Researcher: What surface does this minibinder cover on its target, a bacterial DUF1643 domain-containing protein?

The target sequence: MQSDPEECRSGNGAIFDSSGSYRYALWRSWNDLPRVGFVMLNPNQADAELNDPTIRRCIGFAKAWGFGGLEVVNLFAYRAKTPQLLKQAAEPIGKDNDRYLFTLSGRVDLIILAWGNWGGFGGRHREVLPFFQTENIYTLGMTKLGHPKHPLYLRQDSDRIRWVE

The starting binder: GFKMSDEKYKIVRKMFVKFLEENPEKKDEIFNFLDEGNEDAAAYIATNKVFDSPLVEDEDFDDVKDIKDEVLEEFRQ

The two are predicted to dock like this:
Amino acid sequence: MQSDPEECRSGNGAIFDSSGSYRYALWRSWNDLPRVGFVMLNPNQADAELNDPTIRRCIGFAKAWGFGGLEVVNLFAYRAKTPQLLKQAAEPIGKDNDRYLFTLSGRVDLIILAWGNWGGFGGRHREVLPFFQTENIYTLGMTKLGHPKHPLYLRQDSDRIRWVE
Amino acid sequence: GFKMSDEKYKIVRKMFVKFLEENPEKKDEIFNFLDEGNEDAAAYIATNKVFDSPLVEDEDFDDVKDIKDEVLEEFRQ
């Protein structure tokens, strides 16, 4: 059973709960250079082998910035196809999700907050922000409503911006 | 100028136009979100199916965003 966050760093992979309905972490590695972490809203279709468009965009950013890999964790671990379906889920966070969020700073050199406006659902963004015990927190810019922008809708040459509370 | 070929541009543009024409409720939702300043929600609704297309490669993503903006501006007028 792959439940220890320290064991998910090599190669390409993902960690799901036993039902497959929750994805707690996804990682991609292409060399031995440091990794960047992305904290997004919730997982979609990407798994251990399959990339979705969001993961492909994140890989592009990580490579452009000179990193050797990435890890994706989410405010909510429930695999919902839409934010509306996520809001309807009885247990959108997932039993083990906070553990992966809390330990992320030990697995990556830089954290990008990137959950978009729906990250405010249930006040979840405020619950998670204290988990990141590092100064290396960035965004890809802020939405007009004050949330970190999601990576898919940004230009490939976007740079990270230091996050300030 | 777009980096994608003229052929690909025409197909992607048609996907956006068809989506808005066939989904007037989604079109209204997109523009309501834009008026509220919720660009993230508007972009999600407008583009999620297009980004899933096997025609769209990683180097196309910036062009797809620009085509989306172009088409939305035409429908708003």
């Amino acid at each position: 059973m792959q439940s220890d966050p320290e064991e998910c760093r090599s190669g390409n992979g993902a960690i799901f709960d036993s039902s497959g309905s929750y994805r707690y972490a996804l990682w991609r590695s292409w060399n031995d250079l440091p990794r960047v972490g992305f904290v997004m809203l919730n997982p979609n279709q990407a798994d251990a082998e399959l990339n979705d468009p969001t993961i492909r965009r994140c890989i592009g950013f990580a490579k452009a910035w000179g990193f050797g890999g990435l890890e994706v964790v989410n405010l909510f671990a429930y695999r919902a196809k839409t934010p509306q379906l996520l809001k309807q889920a009885a247990e959108p966070i997932g039993k083990d999700n906070d553990r992966y969020l809390f330990t992320l700073s030990g697995r990556v050199d830089l954290i990008i907050l990137a959950w978009g406006n729906w990250g405010g659902f249930g006040g979840r963004h405020r619950e998670v922000l204290p988990f990141f015990q590092t100064e290396n927190i960035y965004t890809l810019g802020m939405t007009k409503l004050g949330h970190p922008k999601h990576p898919l809708y940004l230009r490939q040459d976007s740079d990270r911006i230091r996050w300030v509370e | 100028g777009f980096k994608m070929s003229d052929e690909k541009y025409k197909i992607v543009r048609k996907m956006f136009v068809k989506f808005l024409e066939e989904n007037p409720e989604k079109k209204d939702e997109i523009f309501n979100f834009l008026d509220e300043g919720n660009e993230d929600a508007a972009a999600y609704i407008a583009t999620n199916k297009v980004f899933d297309s096997p025609l769209v490669e990683d180097e196309d993503f910036d062009d797809v965003k620009d085509i989306k903006d172009e088409v939305l501006e035409e429908f708003r007028q």

Modeller: A patch of helices and loops where the target's Pro53, Pro83, Leu152 and Tyr153 lie among the positive Arg56, Arg57, Lys144 and Arg155. The binder meets it mainly with its third and fourth helices. The structures are modelled, so read every effect on binding as a prediction, not a measurement.

Researcher: In the binder, is arginine in place of Asp40, with asparagine in place of Asp58, an upgrade?

Modeller: No, a predicted downgrade. Asp40, in helix 3, hydrogen-bonds to the backbone of target Asn117, and Asp58, in helix 4, forms a salt bridge with target Arg56. The variant has no reliable placement. Making the binder more positive probably suits this basic surface poorly.

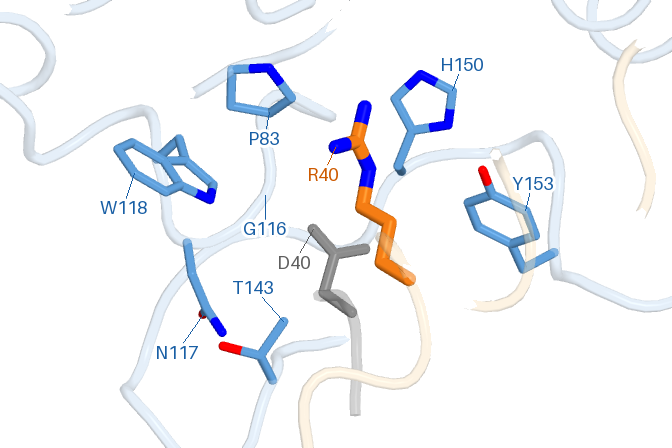
Arginine (orange) in place of Asp40 (gray), with target residues including Asn117 and His150 in blue. These views use one predicted model apiece and draw its polar contacts as dashes; the text goes by what most predictions agree on, which may be fewer bonds.

Researcher: What do tyrosine in place of Phe61 and glutamate in place of Asp62 do to affinity?

Modeller: They lower predicted affinity. In helix 4, Phe61 rests against target Pro53, Arg57 and Leu152, while Asp62 pairs with target Arg57 and Arg155 and hydrogen-bonds to the Gln156 backbone. The new contacts are uncertain, but there may be little room for an added hydroxyl or a longer acid.

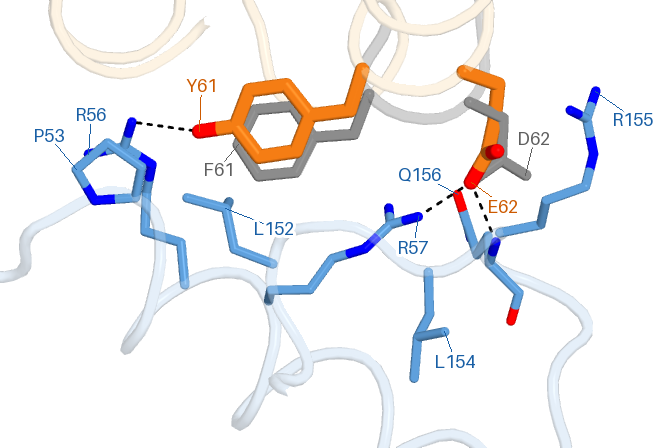
Tyrosine in place of Phe61 and glutamate in place of Asp62, near target Pro53, Arg57 and Arg155.

Researcher: Does the binder attach better with tyrosine in place of both Val56 and Asp62?

Modeller: No, it is predicted to attach less well. The binder's loop residue Val56 only grazes target Arg56, so losing Asp62's salt bridges seems the likelier cause, though neither tyrosine can be placed with confidence.

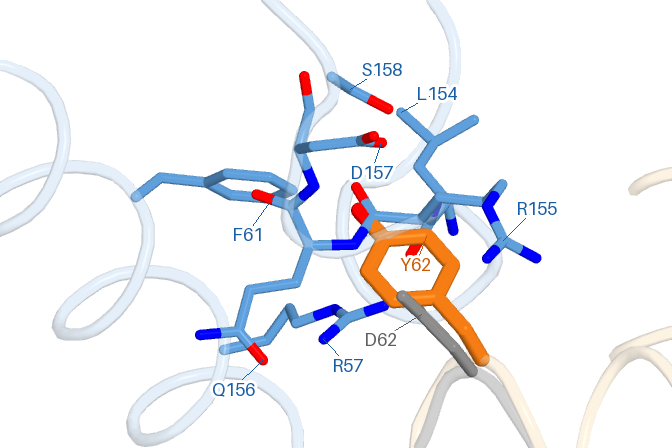
Tyrosine in place of Asp62, laid onto the earlier design's pose, near target Arg57 and Arg155.

Researcher: Is binding lower or higher with tyrosine in place of Lys65?

Modeller: Neither; predicted binding is essentially the same. Both side chains reach from helix 4 to lie against target Tyr153, so that contact seems not to need a charge. Binder Asp62 gains a backbone hydrogen bond to target Arg155, but the start remains the running best.

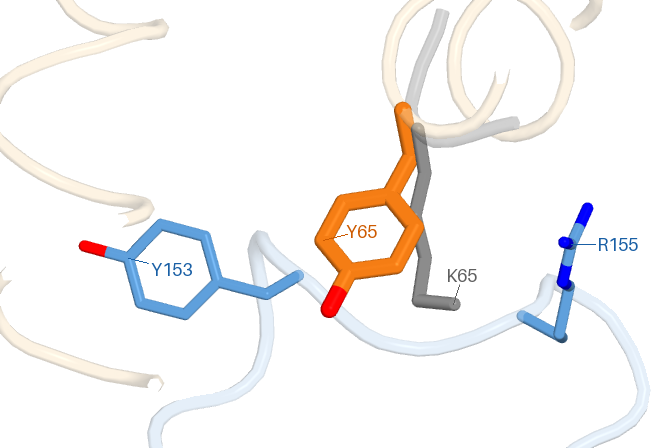
Tyrosine in place of Lys65, near target Tyr153 and Arg155.

Researcher: Would you expect isoleucine in place of Phe51, with alanine in place of Asp58, to destabilise the complex?

Modeller: Yes, that is the prediction. Phe51, in helix 3, spans target Pro53, Leu152 and Tyr153, which a smaller, branched side chain may cover poorly. Alanine also cannot pair with target Arg56. With no dependable model of the complex, this step cannot separate the two.

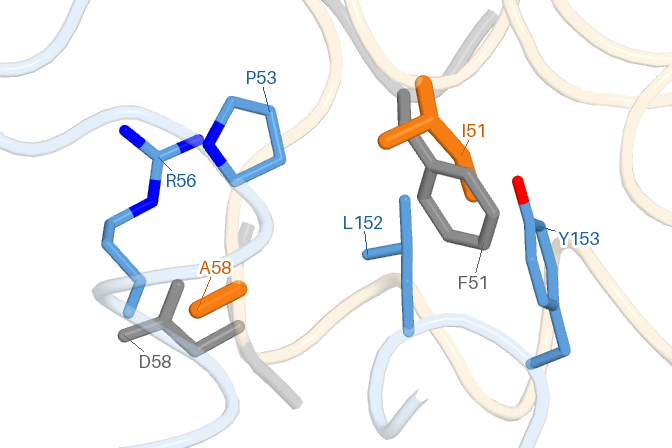
Isoleucine in place of Phe51 and alanine in place of Asp58, near target Pro53, Arg56 and Tyr153.

Researcher: I need a binder at least as good as the running best. Does tryptophan in place of Asp62 clear that bar?

Modeller: No, it is predicted to fall short. Its placement is unresolved, but this lone change shows that position 62 matters. A bulky neutral ring presumably cannot replace a small acid between target Arg57 and Arg155.

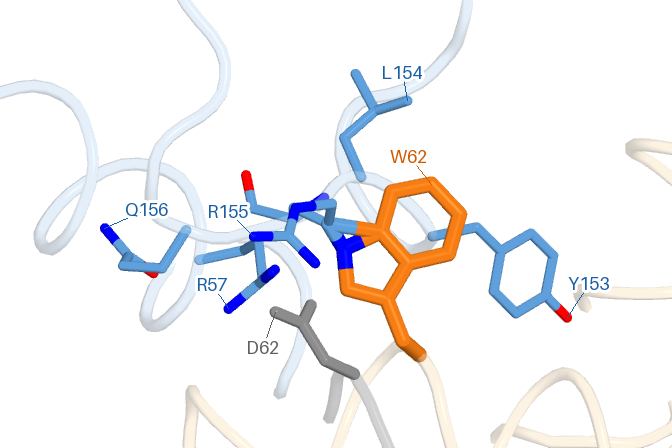
Tryptophan in place of Asp62, near target Arg57, Arg155 and Gln156.

Researcher: Is glutamate in place of Asp40 an upgrade?

Modeller: Yes, a predicted upgrade, and the new running best. Glutamate keeps the hydrogen bond to the backbone of target Asn117, adds one to target His150 and touches target Thr143. One extra methylene apparently gives the same charge a more useful reach. Binder Asp52 also settles against target Pro53.

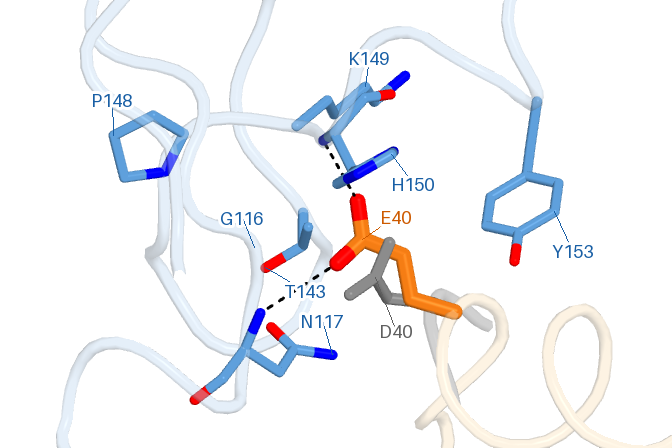
Glutamate in place of Asp40, near target Asn117, Thr143 and His150.

Researcher: With Glu40 kept, what does alanine in place of Asp58 do to affinity?

Modeller: It leaves predicted affinity about unchanged, and Asp58 stays. The salt bridge to target Arg56 disappears, and alanine just brushes target Arg57. That bridge seems dispensable, perhaps because water competes for it. This points toward the changes at binder positions 40 and 51 in the earlier pairs involving Asp58.

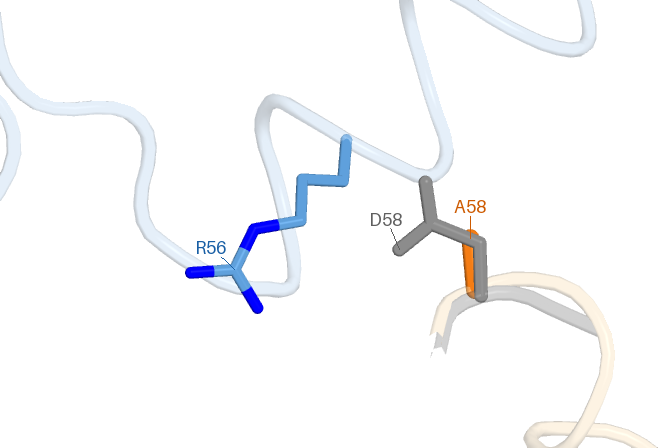
Alanine in place of Asp58, near target Arg56.

Researcher: Does the binder attach better with proline in place of Lys49 and methionine in place of Phe61?

Modeller: No, less well in the prediction. Proline removes a positive charge near target Lys81, but makes no lasting contact and may strain helix 3. Methionine keeps target Pro53 and Arg57 but misses Leu152, and binder Phe51 loses target Tyr153. Either change could be responsible.

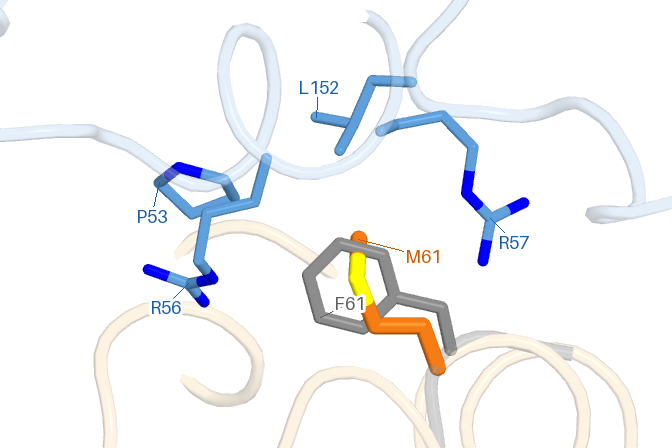
Methionine in place of Phe61, near target Pro53, Arg57 and Leu152.

Researcher: Is binding lower or higher with lysine in place of Ala43 and tryptophan in place of Asp62?

Modeller: Predicted binding is far lower, and no trustworthy arrangement emerges. Tryptophan again removes the acid. Ala43, in helix 3, sits against target Tyr153, where a long, charged lysine may add crowding.

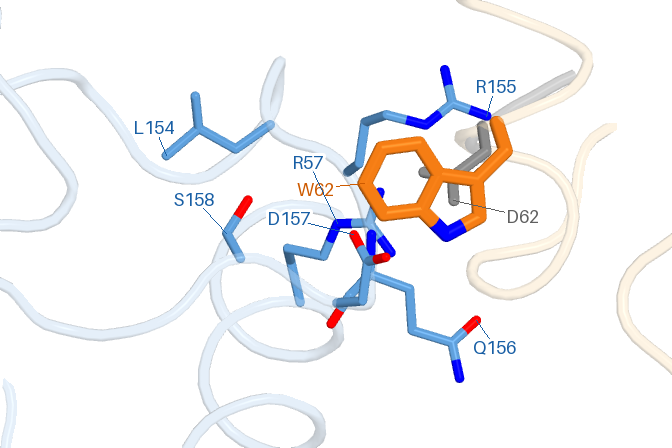
Tryptophan in place of Asp62, laid onto the earlier design's pose, near target Arg57 and Gln156.

Researcher: Would arginine in place of Tyr44, with asparagine in place of Asp58, destabilise the complex?

Modeller: No, modelled stability stays about the same, and neither is kept. In helix 3, arginine loses tyrosine's hydrogen bond to the backbone of target Lys81 but still leans on target Pro83. Asparagine swaps the salt bridge with target Arg56 for a hydrogen bond, and binder Phe51 gains a backbone bond to that arginine. Gains and losses may balance.

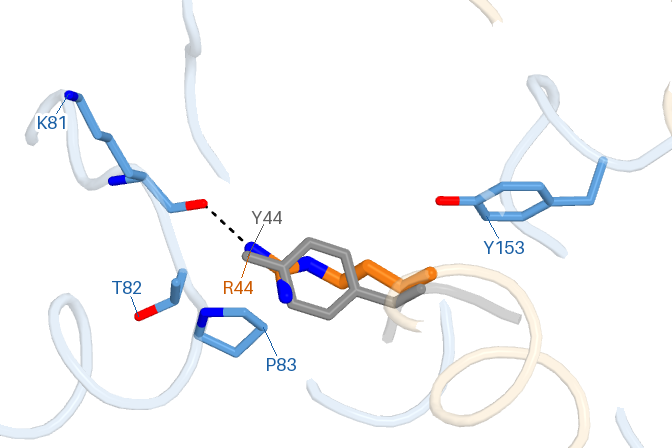
Arginine in place of Tyr44, near target Lys81 and Pro83.

Researcher: Does phenylalanine in place of Glu39, with methionine in place of Phe61, at least match the running best?

Modeller: No, it is predicted to fall far short. Glu39, in helix 3, forms a salt bridge with target Lys144, which phenylalanine cannot do. Losing it along with the ring at 61 may weaken two separate anchors, though the variant's own contacts are unclear.

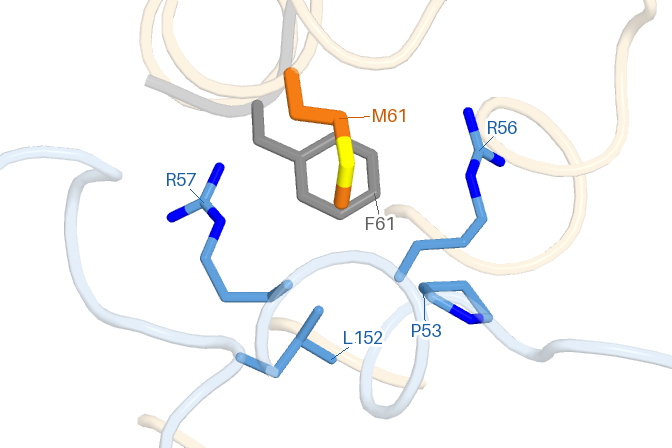
Methionine in place of Phe61, near target Pro53, Arg56 and Leu152.

Researcher: Is tyrosine in place of Phe33, with phenylalanine in place of Tyr44, an upgrade?

Modeller: Yes, a computed upgrade, and both join the running best. Phe44 gives up the hydrogen bond to target Lys81 and lies against target Thr82 as well as Pro83, suggesting that packing matters more there. Binder Val56 and Phe61 gain contacts with target Arg56. Position 33, in helix 2, has no consistent target contact either way, but an indirect contribution remains possible.

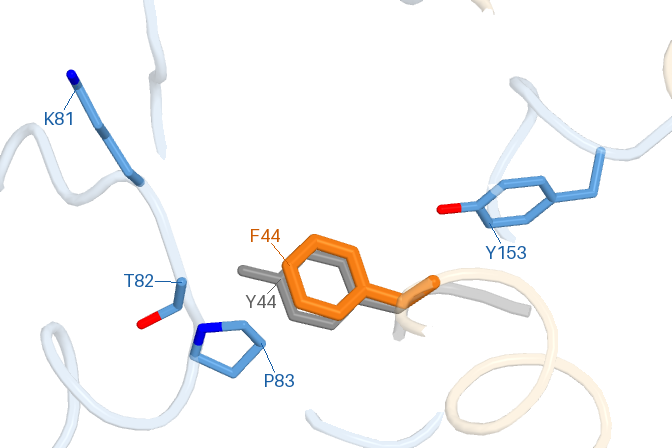
Phenylalanine in place of Tyr44, near target Lys81, Thr82 and Pro83.

Researcher: What do tryptophan in place of Phe44 and isoleucine in place of Phe51 do to affinity?

Modeller: They lower predicted affinity greatly. Tryptophan trades target Pro83 for Tyr153, while isoleucine keeps target Pro53 and Leu152 but loses Tyr153. The recently gained contacts with target Arg56 vanish too. Enlarging one side chain evidently fails to make up for shrinking the other.

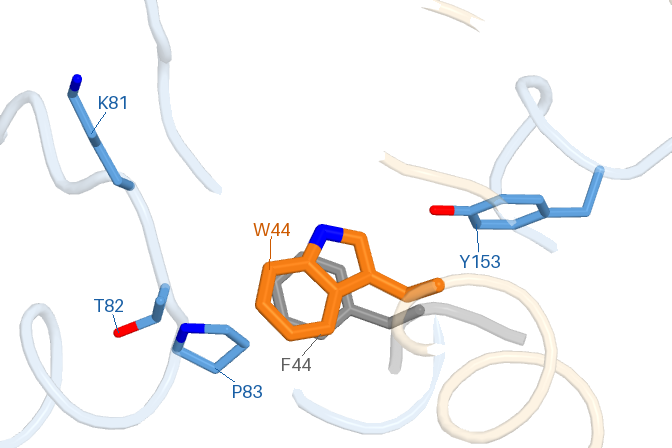
Tryptophan in place of Phe44, near target Thr82, Pro83 and Tyr153.

Researcher: Does the binder attach better with valine in place of Phe51 and aspartate in place of Phe61?

Modeller: No, it is predicted to attach far less well, with no clear bound position. Both rings cover target Pro53 and Leu152. Valine probably leaves a gap, and burying aspartate against nonpolar groups is usually costly, even with arginines nearby.

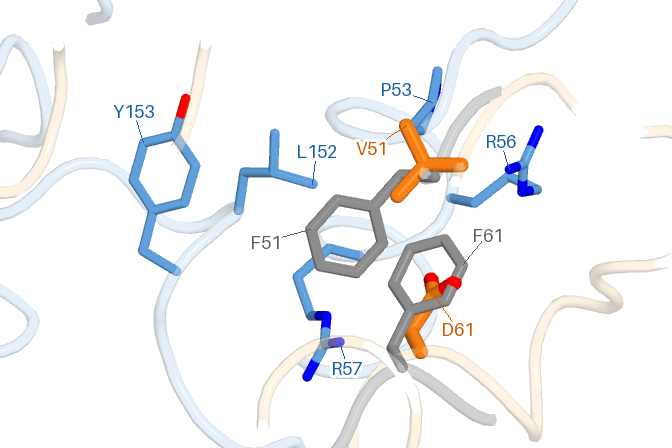
Valine in place of Phe51 and aspartate in place of Phe61, near target Pro53 and Leu152.

Researcher: Is binding lower or higher with isoleucine in place of Phe44 and methionine in place of Phe61?

Modeller: Far lower, as modelled. Isoleucine leaves target Thr82 and Pro83 for Tyr153, and methionine loses target Arg56 and Leu152. New hydrogen bonds, from binder Tyr33 to target Gln84 and binder Lys65 to the backbone of target Leu152, apparently cannot repay the lost packing.

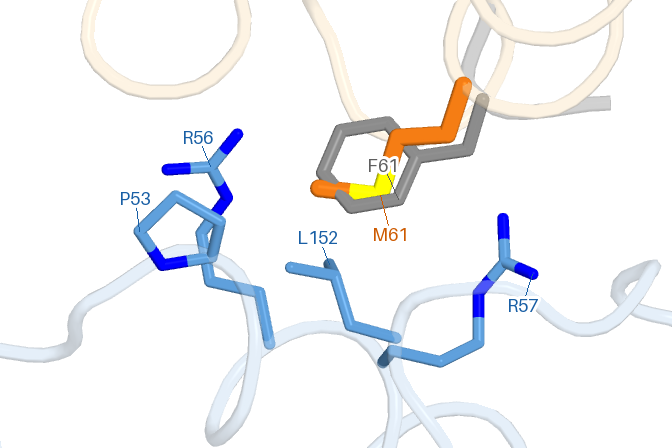
Methionine in place of Phe61, near target Arg56, Arg57 and Leu152.

Researcher: Would glycine in place of Ala41, with leucine in place of Lys65, destabilise the complex?

Modeller: No, it is predicted to be stabilised, and both are carried forward. Leucine keeps the contact with target Tyr153 without putting a positive charge beside target Arg155. In helix 3, Ala41 has no regular contact and glycine only skims target Trp118. Charge relief may help, yet tyrosine at 65 brings no gain in the starting design, so leucine's shape or the glycine may also count.

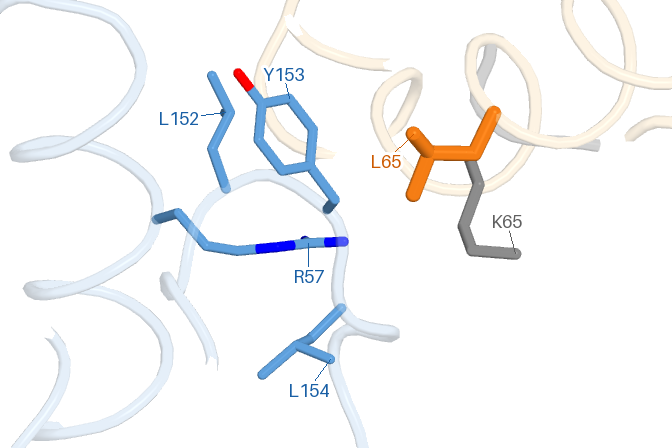
Leucine in place of Lys65, near target Arg57, Leu152 and Tyr153.

Researcher: Is the variant with phenylalanine in place of Gly41 and serine in place of Asp62 at least as good as the running best?

Modeller: No, its predicted binding falls far short. Phenylalanine adds contacts with target Pro83, Gln84 and Trp118. Serine keeps the hydrogen bond to the backbone of target Gln156 but loses target Arg57 and Arg155, and binder Phe51 slips off target Tyr153. The missing acid is a plausible cause, though the new ring may also displace the binder.

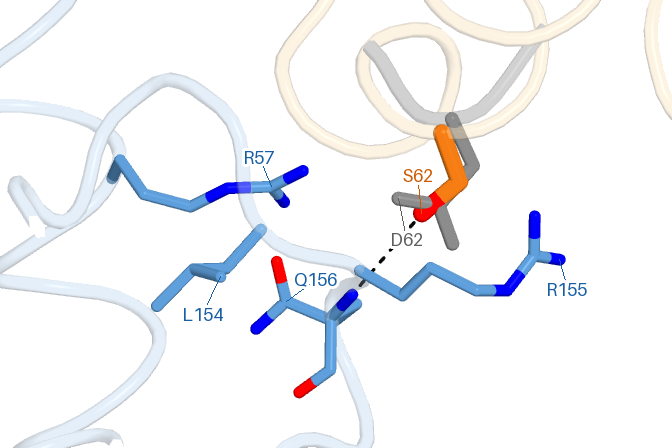
Serine in place of Asp62, near target Arg57, Arg155 and Gln156.

Researcher: Which design ranks best overall?

Modeller: The one with Tyr33, Glu40, Gly41, Phe44 and Leu65. It is predicted to bind far better than the start, with a confidently modelled interface.

Its sequence: GFKMSDEKYKIVRKMFVKFLEENPEKKDEIFNYLDEGNEEGAAFIATNKVFDSPLVEDEDFDDVLDIKDEVLEEFRQ

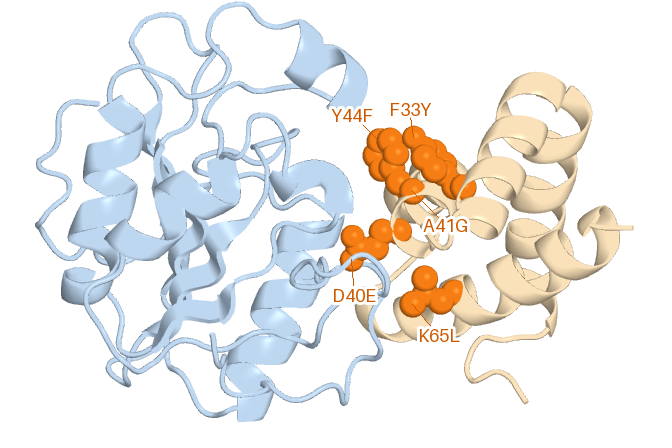
The whole final complex, with the target pale blue, the binder pale orange and side chains that differ from the start as orange spheres.

Researcher: What does this target want from a binder?

Modeller: The predictions favor nonpolar packing flanked by well-placed acids. Binder Phe51 and Phe61 cover target Pro53 and Leu152, binder Phe44 covers target Thr82 and Pro83, and the binder's small Ala43 and uncharged Leu65 meet target Tyr153. Among the acids, they favor aspartate at 62 for target Arg57 and Arg155, and the longer glutamate at 40 for target Asn117 and His150. Binder Glu39 and Asp66 pair with target Lys144 and Arg155 respectively, though neither is tested alone, while position 58 is forgiving.

They argue against replacing Asp62, giving up the rings at 51 and 61, or putting positive side chains at 40 or 43, with the caution that most of this evidence comes from paired changes.